Researcher: A lone cysteine sits in a helix at this site on the target, a LysR family transcriptional regulator from Clostridia. The binder is a nanobody, and each chain is numbered sequentially.

The target sequence is: MQVRFKLWLEEGGEQVFGEGIYELLLAVERLGSINQAARFLHMSYRQAWGHIQKTERRLGVKLLVRQVGGPAGGGARLTPEAEDMLRRYHSFCLDVGKSLNDLYARHFIHPADG

The starting nanobody is: EVQLVESGGGLVQAGGSLRLSCAASGRTFSDYYMGWFRQAPGKERTFVARINWFGSSTYYADSVKGRFTISRDNAKNTVYLQMNSLKPEDTAIYYCAAGLVPSESGDADYWGQGTQVTVSS

This is the structural model for those sequences.
Amino acid sequence: MQVRFKLWLEEGGEQVFGEGIYELLLAVERLGSINQAARFLHMSYRQAWGHIQKTERRLGVKLLVRQVGGPAGGGARLTPEAEDMLRRYHSFCLDVGKSLNDLYARHFIHPADG
Amino acid sequence: EVQLVESGGGLVQAGGSLRLSCAASGRTFSDYYMGWFRQAPGKERTFVARINWFGSSTYYADSVKGRFTISRDNAKNTVYLQMNSLKPEDTAIYYCAAGLVPSESGDADYWGQGTQVTVSS
């Protein structure tokens, strides 16, 4: 028997950051393009861009820097704020997972006397 | 660099069970989505299952859904594939894969050498 959970952050009753936007931003960082990231994650460009914009509005920060066209063309990369959110969400999920496993063990495997 | 080593393959009769393990090097294991792929003789490698970096989300190919279960133990740097109700069609080399993003298309960052699973009728 093992504990399972889902984790997302909310503000004002709406999700502002969860695994969906985490995966999308990681794919943009790796692929350098929203369109390529969307294809990689099996969603339309419109769905991917809309998700990012909604998250930007809800968090109050920019997540992408668009590159103006040049010899190599345009694209997208993460802002420092987006990179920081990715690191924080990742570590937070790991810490919550460890804490839940410890709590599960205390209550279901090695119950305390009190 | 990440190294992945699979174990637990072998010969089993149809209807039987096997558990595959994949041991990963280093503390970077908790950075990765982990997955299993398989390659049947004369065919391309295909997706089997994947799990996110803390184990809360899993996804399965339709052909194994309900029969196979992926899990991970980040304290042991190990991912598992429990295979139940095995069929001859499950015969393949099974590969462990790791990537910073989820993938179903075989473009993971790191791969193991594979372990043979043979299901006899």

How do they meet?

Modeller: All structures and outcomes here are computed, with nothing measured at the bench. The binder's W53 and F54, in CDR2, lie against that cysteine, C93, and neighbouring L94. CDR1 hydrogen-bonds to the target's H90, E19 and E23, while CDR3 covers L26, R30 and F40. Each round is compared with the parent sequence, the best design so far.

Researcher: Which direction does predicted binding move with D31Y+L100I+D109N?

Modeller: Downward, with no reliable pose. In the parent, D31 hydrogen-bonds to the target's H90, D109 forms a salt bridge with R30, and L100 grazes L26. Removing both carboxylates may be costly, but the substitutions aren't separated.

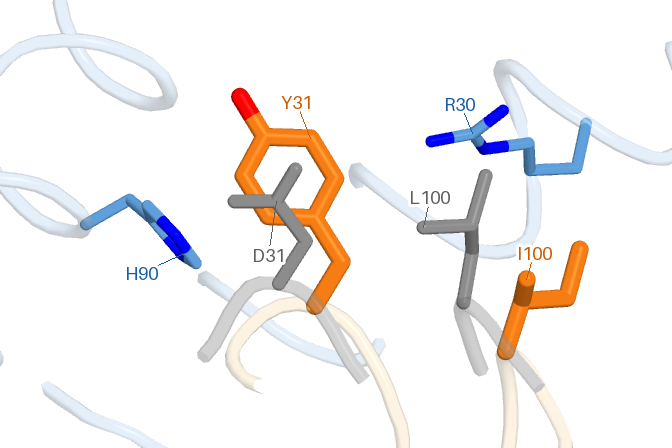
D31Y and L100I near the target's R30 and H90, with old side chains gray, new ones orange and target residues blue. These views use one predicted model apiece and draw its polar contacts as dashes; the text goes by what most predictions agree on, which may be fewer bonds.

Researcher: Is F54L expected to keep, gain or lose binding?

Modeller: Likely to keep it, and the parent stays. Leucine retains the target's F5 and C93 but lets go of L94. Hydrogen bonds rearrange elsewhere, the binder's Y33 losing them and R50, N52 and S56 gaining them. A smaller hydrophobic side chain seems adequate here.

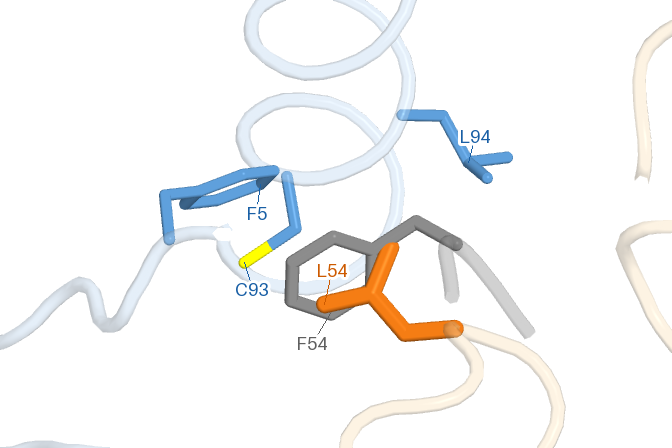
F54L with the target's F5, C93 and L94.

Researcher: Is D31F+S103T+D109G predicted to be better, worse or the same?

Modeller: Worse, and the complex has no dependable pose. Phenylalanine cannot make D31's hydrogen bond to the target's H90, nor glycine D109's salt bridge to R30. S103 only brushes F40, so I suspect the lost aspartates.

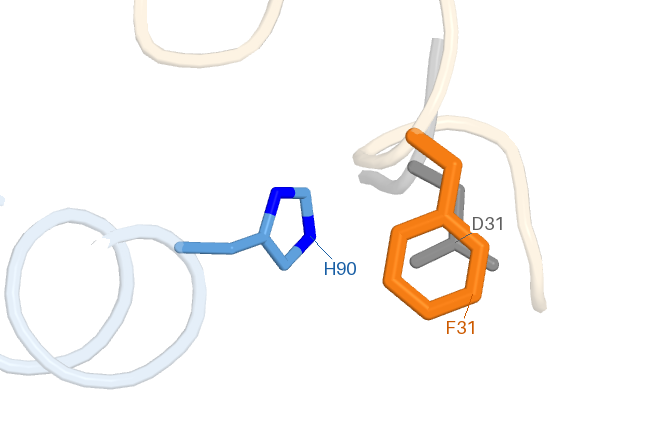
D31F beside the target's H90.

Researcher: I'm deciding whether to order S56G. Should it bind better or worse?

Modeller: Better; predicted binding improves, making this the parent. Serine rests against the target's F5, whereas glycine forms a backbone-to-backbone hydrogen bond with it. Dropping the side chain probably lets CDR2 approach the target's main chain.

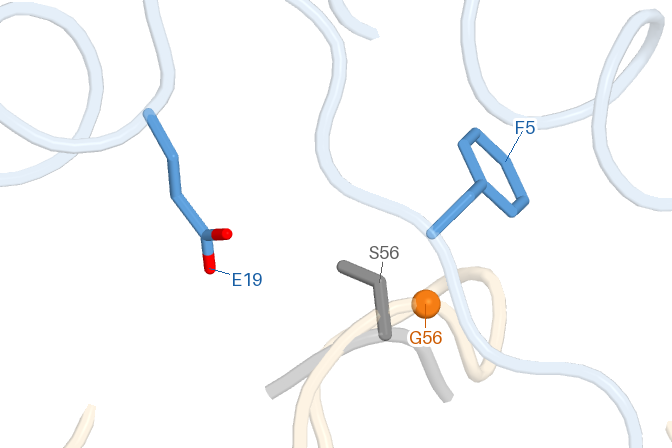
S56G with the target's F5 and E19.

Researcher: Is S30R+D31Q+D109W tolerated without loss of affinity?

Modeller: No, predicted affinity is lost. Arginine preserves S30's contacts with the target's H90 and L94. Glutamine, though, trades D31's hydrogen bond for a faint touch on H90, and tryptophan gives up the R30 salt bridge without finding a lasting partner. The binder's Y33 also loses its bond to E23.

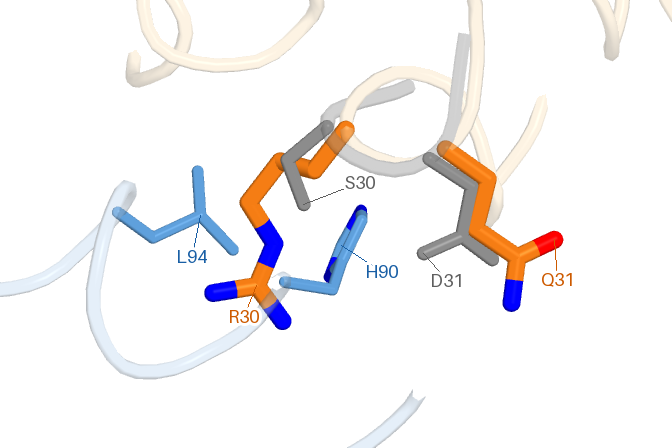
S30R and D31Q with the target's H90 and L94.

Researcher: Would S30T+F54W+G56D hurt the binder's grip?

Modeller: Yes, it is predicted to weaken greatly, leaving no trustworthy pose. Tryptophan may crowd F54's place among the target's F5, C93 and L94, and aspartate may obstruct G56's backbone bond. Threonine also adds a branch beside H90, so the cause is uncertain.

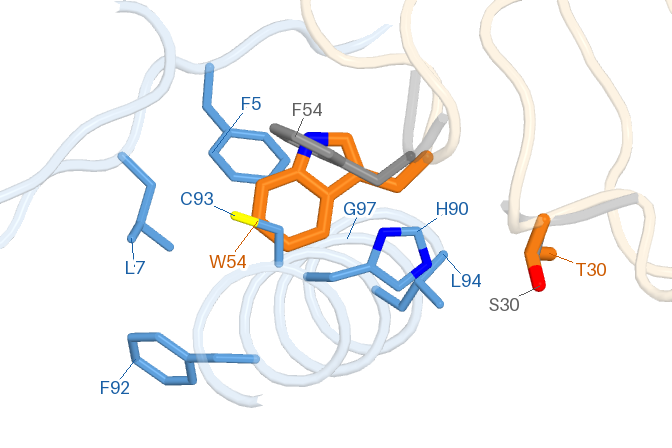
F54W and S30T laid onto the earlier design's pose, near the target's F5, H90, C93 and L94.

Researcher: Which way does predicted binding move with V101L?

Modeller: Upward, and it joins the parent. Both side chains of this CDR3 position contact the target's L26, A27, R30 and F40. Leucine's longer reach plausibly fills that largely hydrophobic patch more snugly, even though the binder's S103 loses its packing against F40.

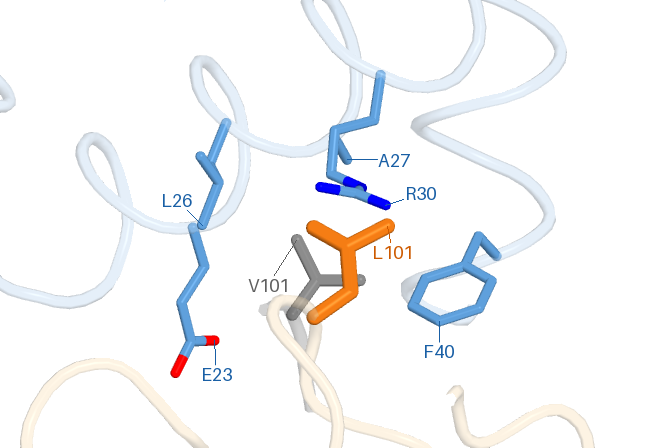
V101L among the target's L26, A27, R30 and F40.

Researcher: Should R50K+T58V+L101Y keep, gain or lose binding?

Modeller: It is likely to lose binding. Tyrosine adds a hydrogen bond to the target's R30 but gives up A27, suggesting a ring fits less well than leucine. In CDR2, lysine loses R50's faint contact with E23, while valine settles closer against R4 than T58 does. Any of these could contribute.

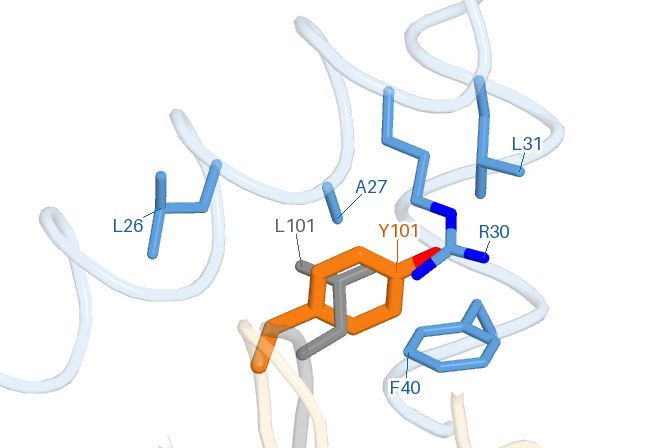
L101Y with the target's L26, A27, R30 and F40.

Researcher: Does D31Y+G55Y+S57R come out better, worse or the same?

Modeller: Far worse in the prediction, with no credible pose. In the parent, D31 only grazes the target's H90, G55 skims V3 and R4, and S57 hydrogen-bonds to E19. Tyrosine may overfill the glycine's space, and arginine would bring positive charge near K6, but both are guesses.

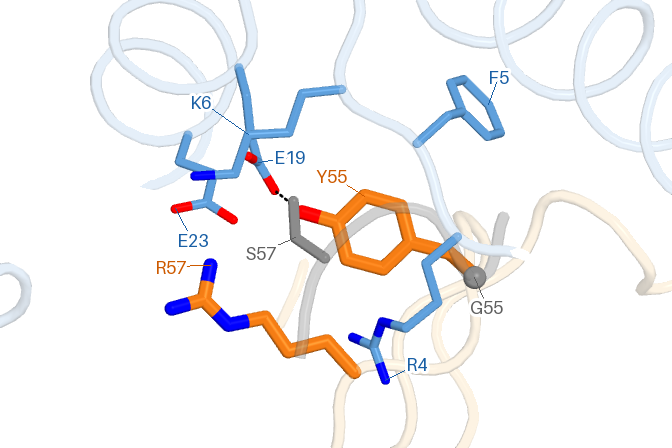
G55Y and S57R near the target's R4, F5, K6 and E19.

Researcher: If I order R50I+G56Y+D107E, should I expect better or worse binding?

Modeller: Worse; modelled binding drops. G56 now only skims the target's R4 and F5, whereas tyrosine reaches its V3, F5, G97 and L100. Glutamate also meets F40 more fully than D107. However, isoleucine loses R50's light touch on E23, and the binder's I70 loses a backbone bond to R4. Added contacts don't guarantee a better fit.

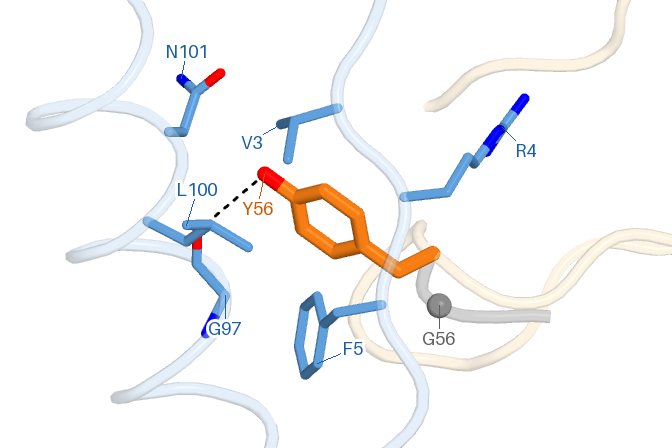
G56Y with the target's V3, F5, G97 and L100.

Researcher: Is F54Y+D107Y+A108Y tolerated without loss of affinity?

Modeller: Yes, and predicted affinity even improves, so all three carry forward. Y54 keeps phenylalanine's contacts with the target's F5, C93 and L94. Y107 lies against L31 and F40, a hydrophobic surface that aspartate hardly reaches and a ring should suit. Position 108 has no lasting contact either way, and the binder's T58 gains a hydrogen bond to R4. No single substitution can take the credit.

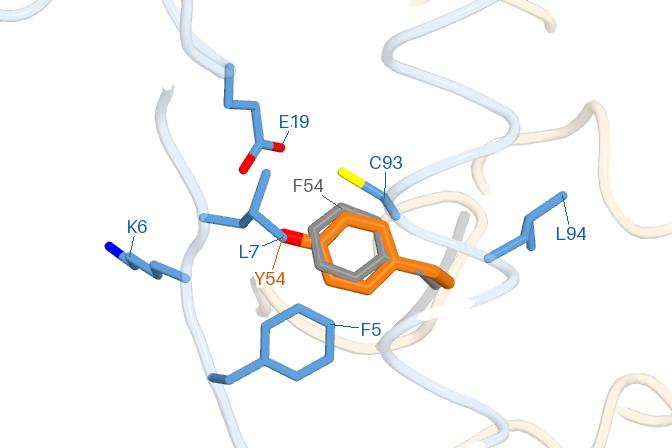
F54Y with the target's F5, L7, C93 and L94.

Researcher: Would L101F hurt the grip?

Modeller: Yes, it should weaken binding. Like tyrosine, phenylalanine retains the target's L26, R30 and F40 but loses A27. As the only substitution here, it supports the idea that a flat ring fits this patch less well than leucine.

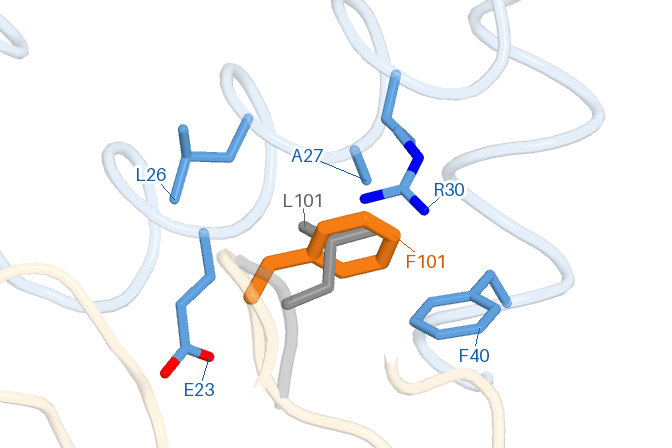
L101F with the target's L26, A27, R30 and F40.

Researcher: Where does computed binding go with W53F+S57W+S105G?

Modeller: Upward, giving a new parent. F53 keeps the target's Y22, H90, C93 and L94, though it gives up tryptophan's Y89 contact and hydrogen bonds to H90. W57 replaces serine's bond to E19 with packing against K6 and E19, whose side-chain stems can support a broad ring. The binder's Y54 leaves L94 and bonds to L7's backbone, while G56's backbone bonds to R4. Position 105 stays clear of the target. The gain may come from CDR2 resettling as a whole.

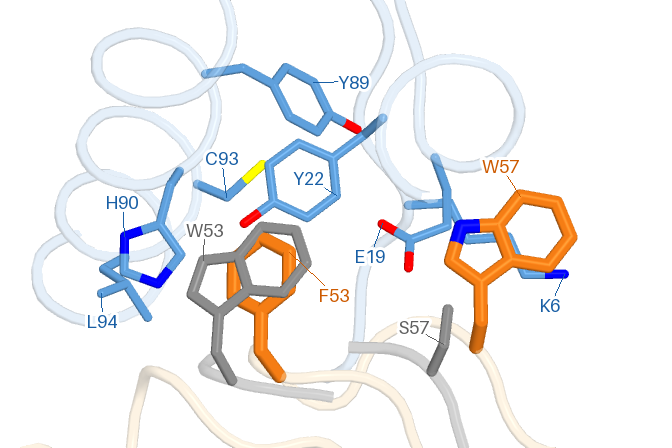
W53F and S57W with the target's K6, E19, Y22, H90, C93 and L94.

Researcher: Is D31E+S103G+Y107W expected to keep, gain or lose binding?

Modeller: Likely to lose a great deal. D31 hydrogen-bonds to the target's H90 in this parent, but the longer glutamate only grazes it, and the binder's S30 loses its H90 bond too. Tryptophan merely brushes R30 and F40, where Y107 sits firmly on F40. Position 103 remains marginal. Preserving charge or aromatic character apparently isn't enough.

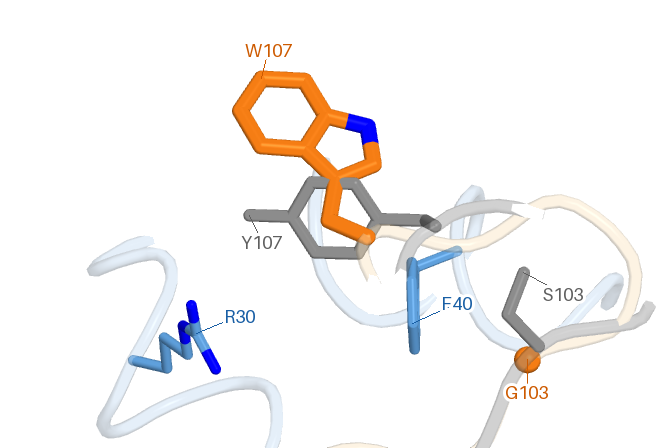
Y107W and S103G near the target's R30 and F40.

Researcher: Is F53T+Y54F+L101I predicted to be better, worse or the same?

Modeller: Much worse, with no reliable pose. Threonine removes the ring lying on the target's Y22, H90, C93 and L94. Phenylalanine lacks the hydroxyl that presumably bonds to L7's backbone, and isoleucine changes the shape facing L26 and A27. Earlier parents accommodate F54, so I suspect the other substitutions more.

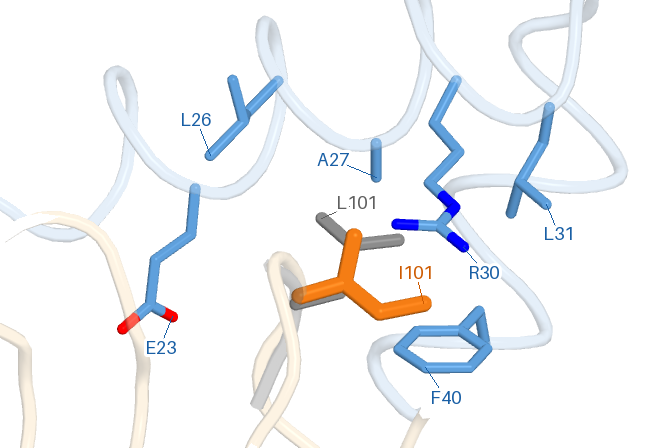
L101I laid onto the earlier design's pose, with the target's L26, A27, R30 and F40.

Researcher: I'm considering F53W+W57T+P102G. Should it bind better or worse?

Modeller: Far worse; predicted binding falls sharply. W53 regains the target's Y89 and the hydrogen bonds to H90. T57 bonds to F5's backbone but abandons the packing on K6 and E19, and the binder's Y54 loses its L7 bond. In CDR3, glycine loses P102's contact with E23.

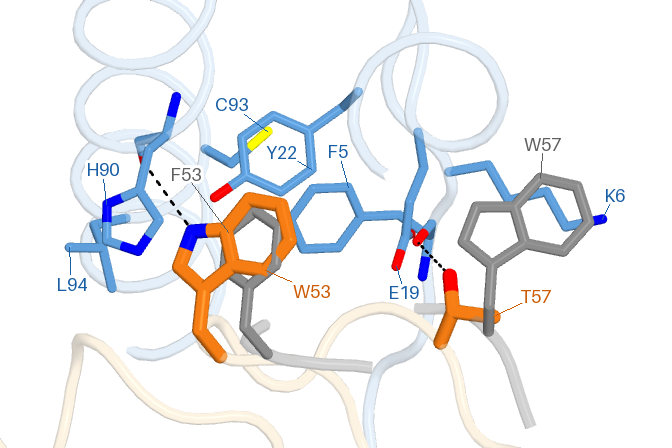
F53W and W57T with the target's F5, K6, E19, Y22 and H90.

Researcher: Is P102G alone tolerated?

Modeller: No, predicted affinity drops steeply. Proline rests against the target's E23, whereas glycine only skims E23 and F40. A new salt bridge from the binder's R50 to E23 doesn't compensate. Proline probably also holds CDR3 in shape, and its removal could explain much of the previous round's loss.

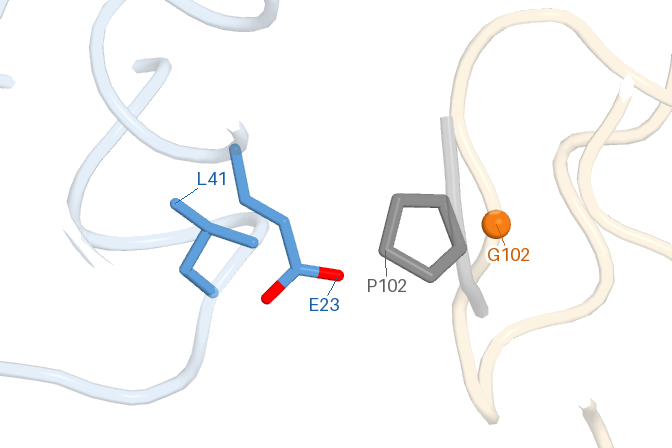
P102G with the target's E23 and L41.

Researcher: Which design comes out best overall?

Modeller: The one carrying W53F+F54Y+S56G+S57W+V101L+S105G+D107Y+A108Y. It is predicted to bind far better than the start, with a confidently modelled interface.

Its sequence is: EVQLVESGGGLVQAGGSLRLSCAASGRTFSDYYMGWFRQAPGKERTFVARINFYGGWTYYADSVKGRFTISRDNAKNTVYLQMNSLKPEDTAIYYCAAGLLPSEGGYYDYWGQGTQVTVSS

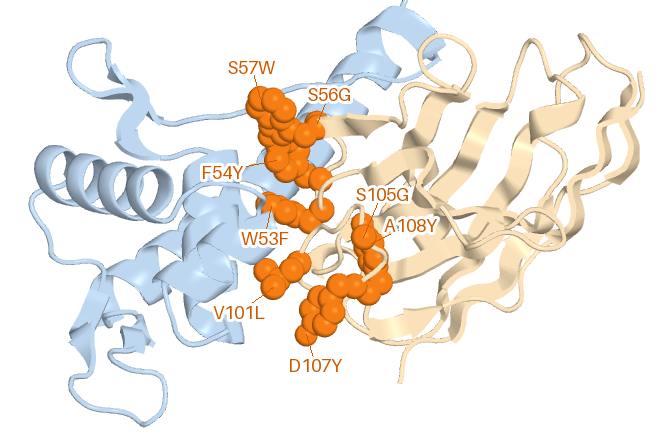
The final complex, with the target pale blue, the binder pale orange and side chains that differ from the start as orange spheres.

Researcher: What does this target want from a binder?

Modeller: The predictions favor an aromatic CDR2: F53 against the target's Y22, H90, C93 and L94, Y54 against F5 and C93, and W57 across K6 and E19. These arrive in combinations, so their individual worth is uncertain. Single substitutions give clearer support to glycine at 56 beside the target's N-terminal stretch, leucine at 101 over L26, A27, R30 and F40, and proline at 102 against E23. Y107 adds cover on F40.

Around that core, they favor keeping the binder's polar contacts: S30 and D31 to H90, Y33 and N52 to E19, T58 to R4, and D109 to R30. Avoid aromatic rings at 101 and glycine at 102. Be wary of bulk at 55 or 56 and of replacing D31 or D109, though that evidence comes only from combined substitutions.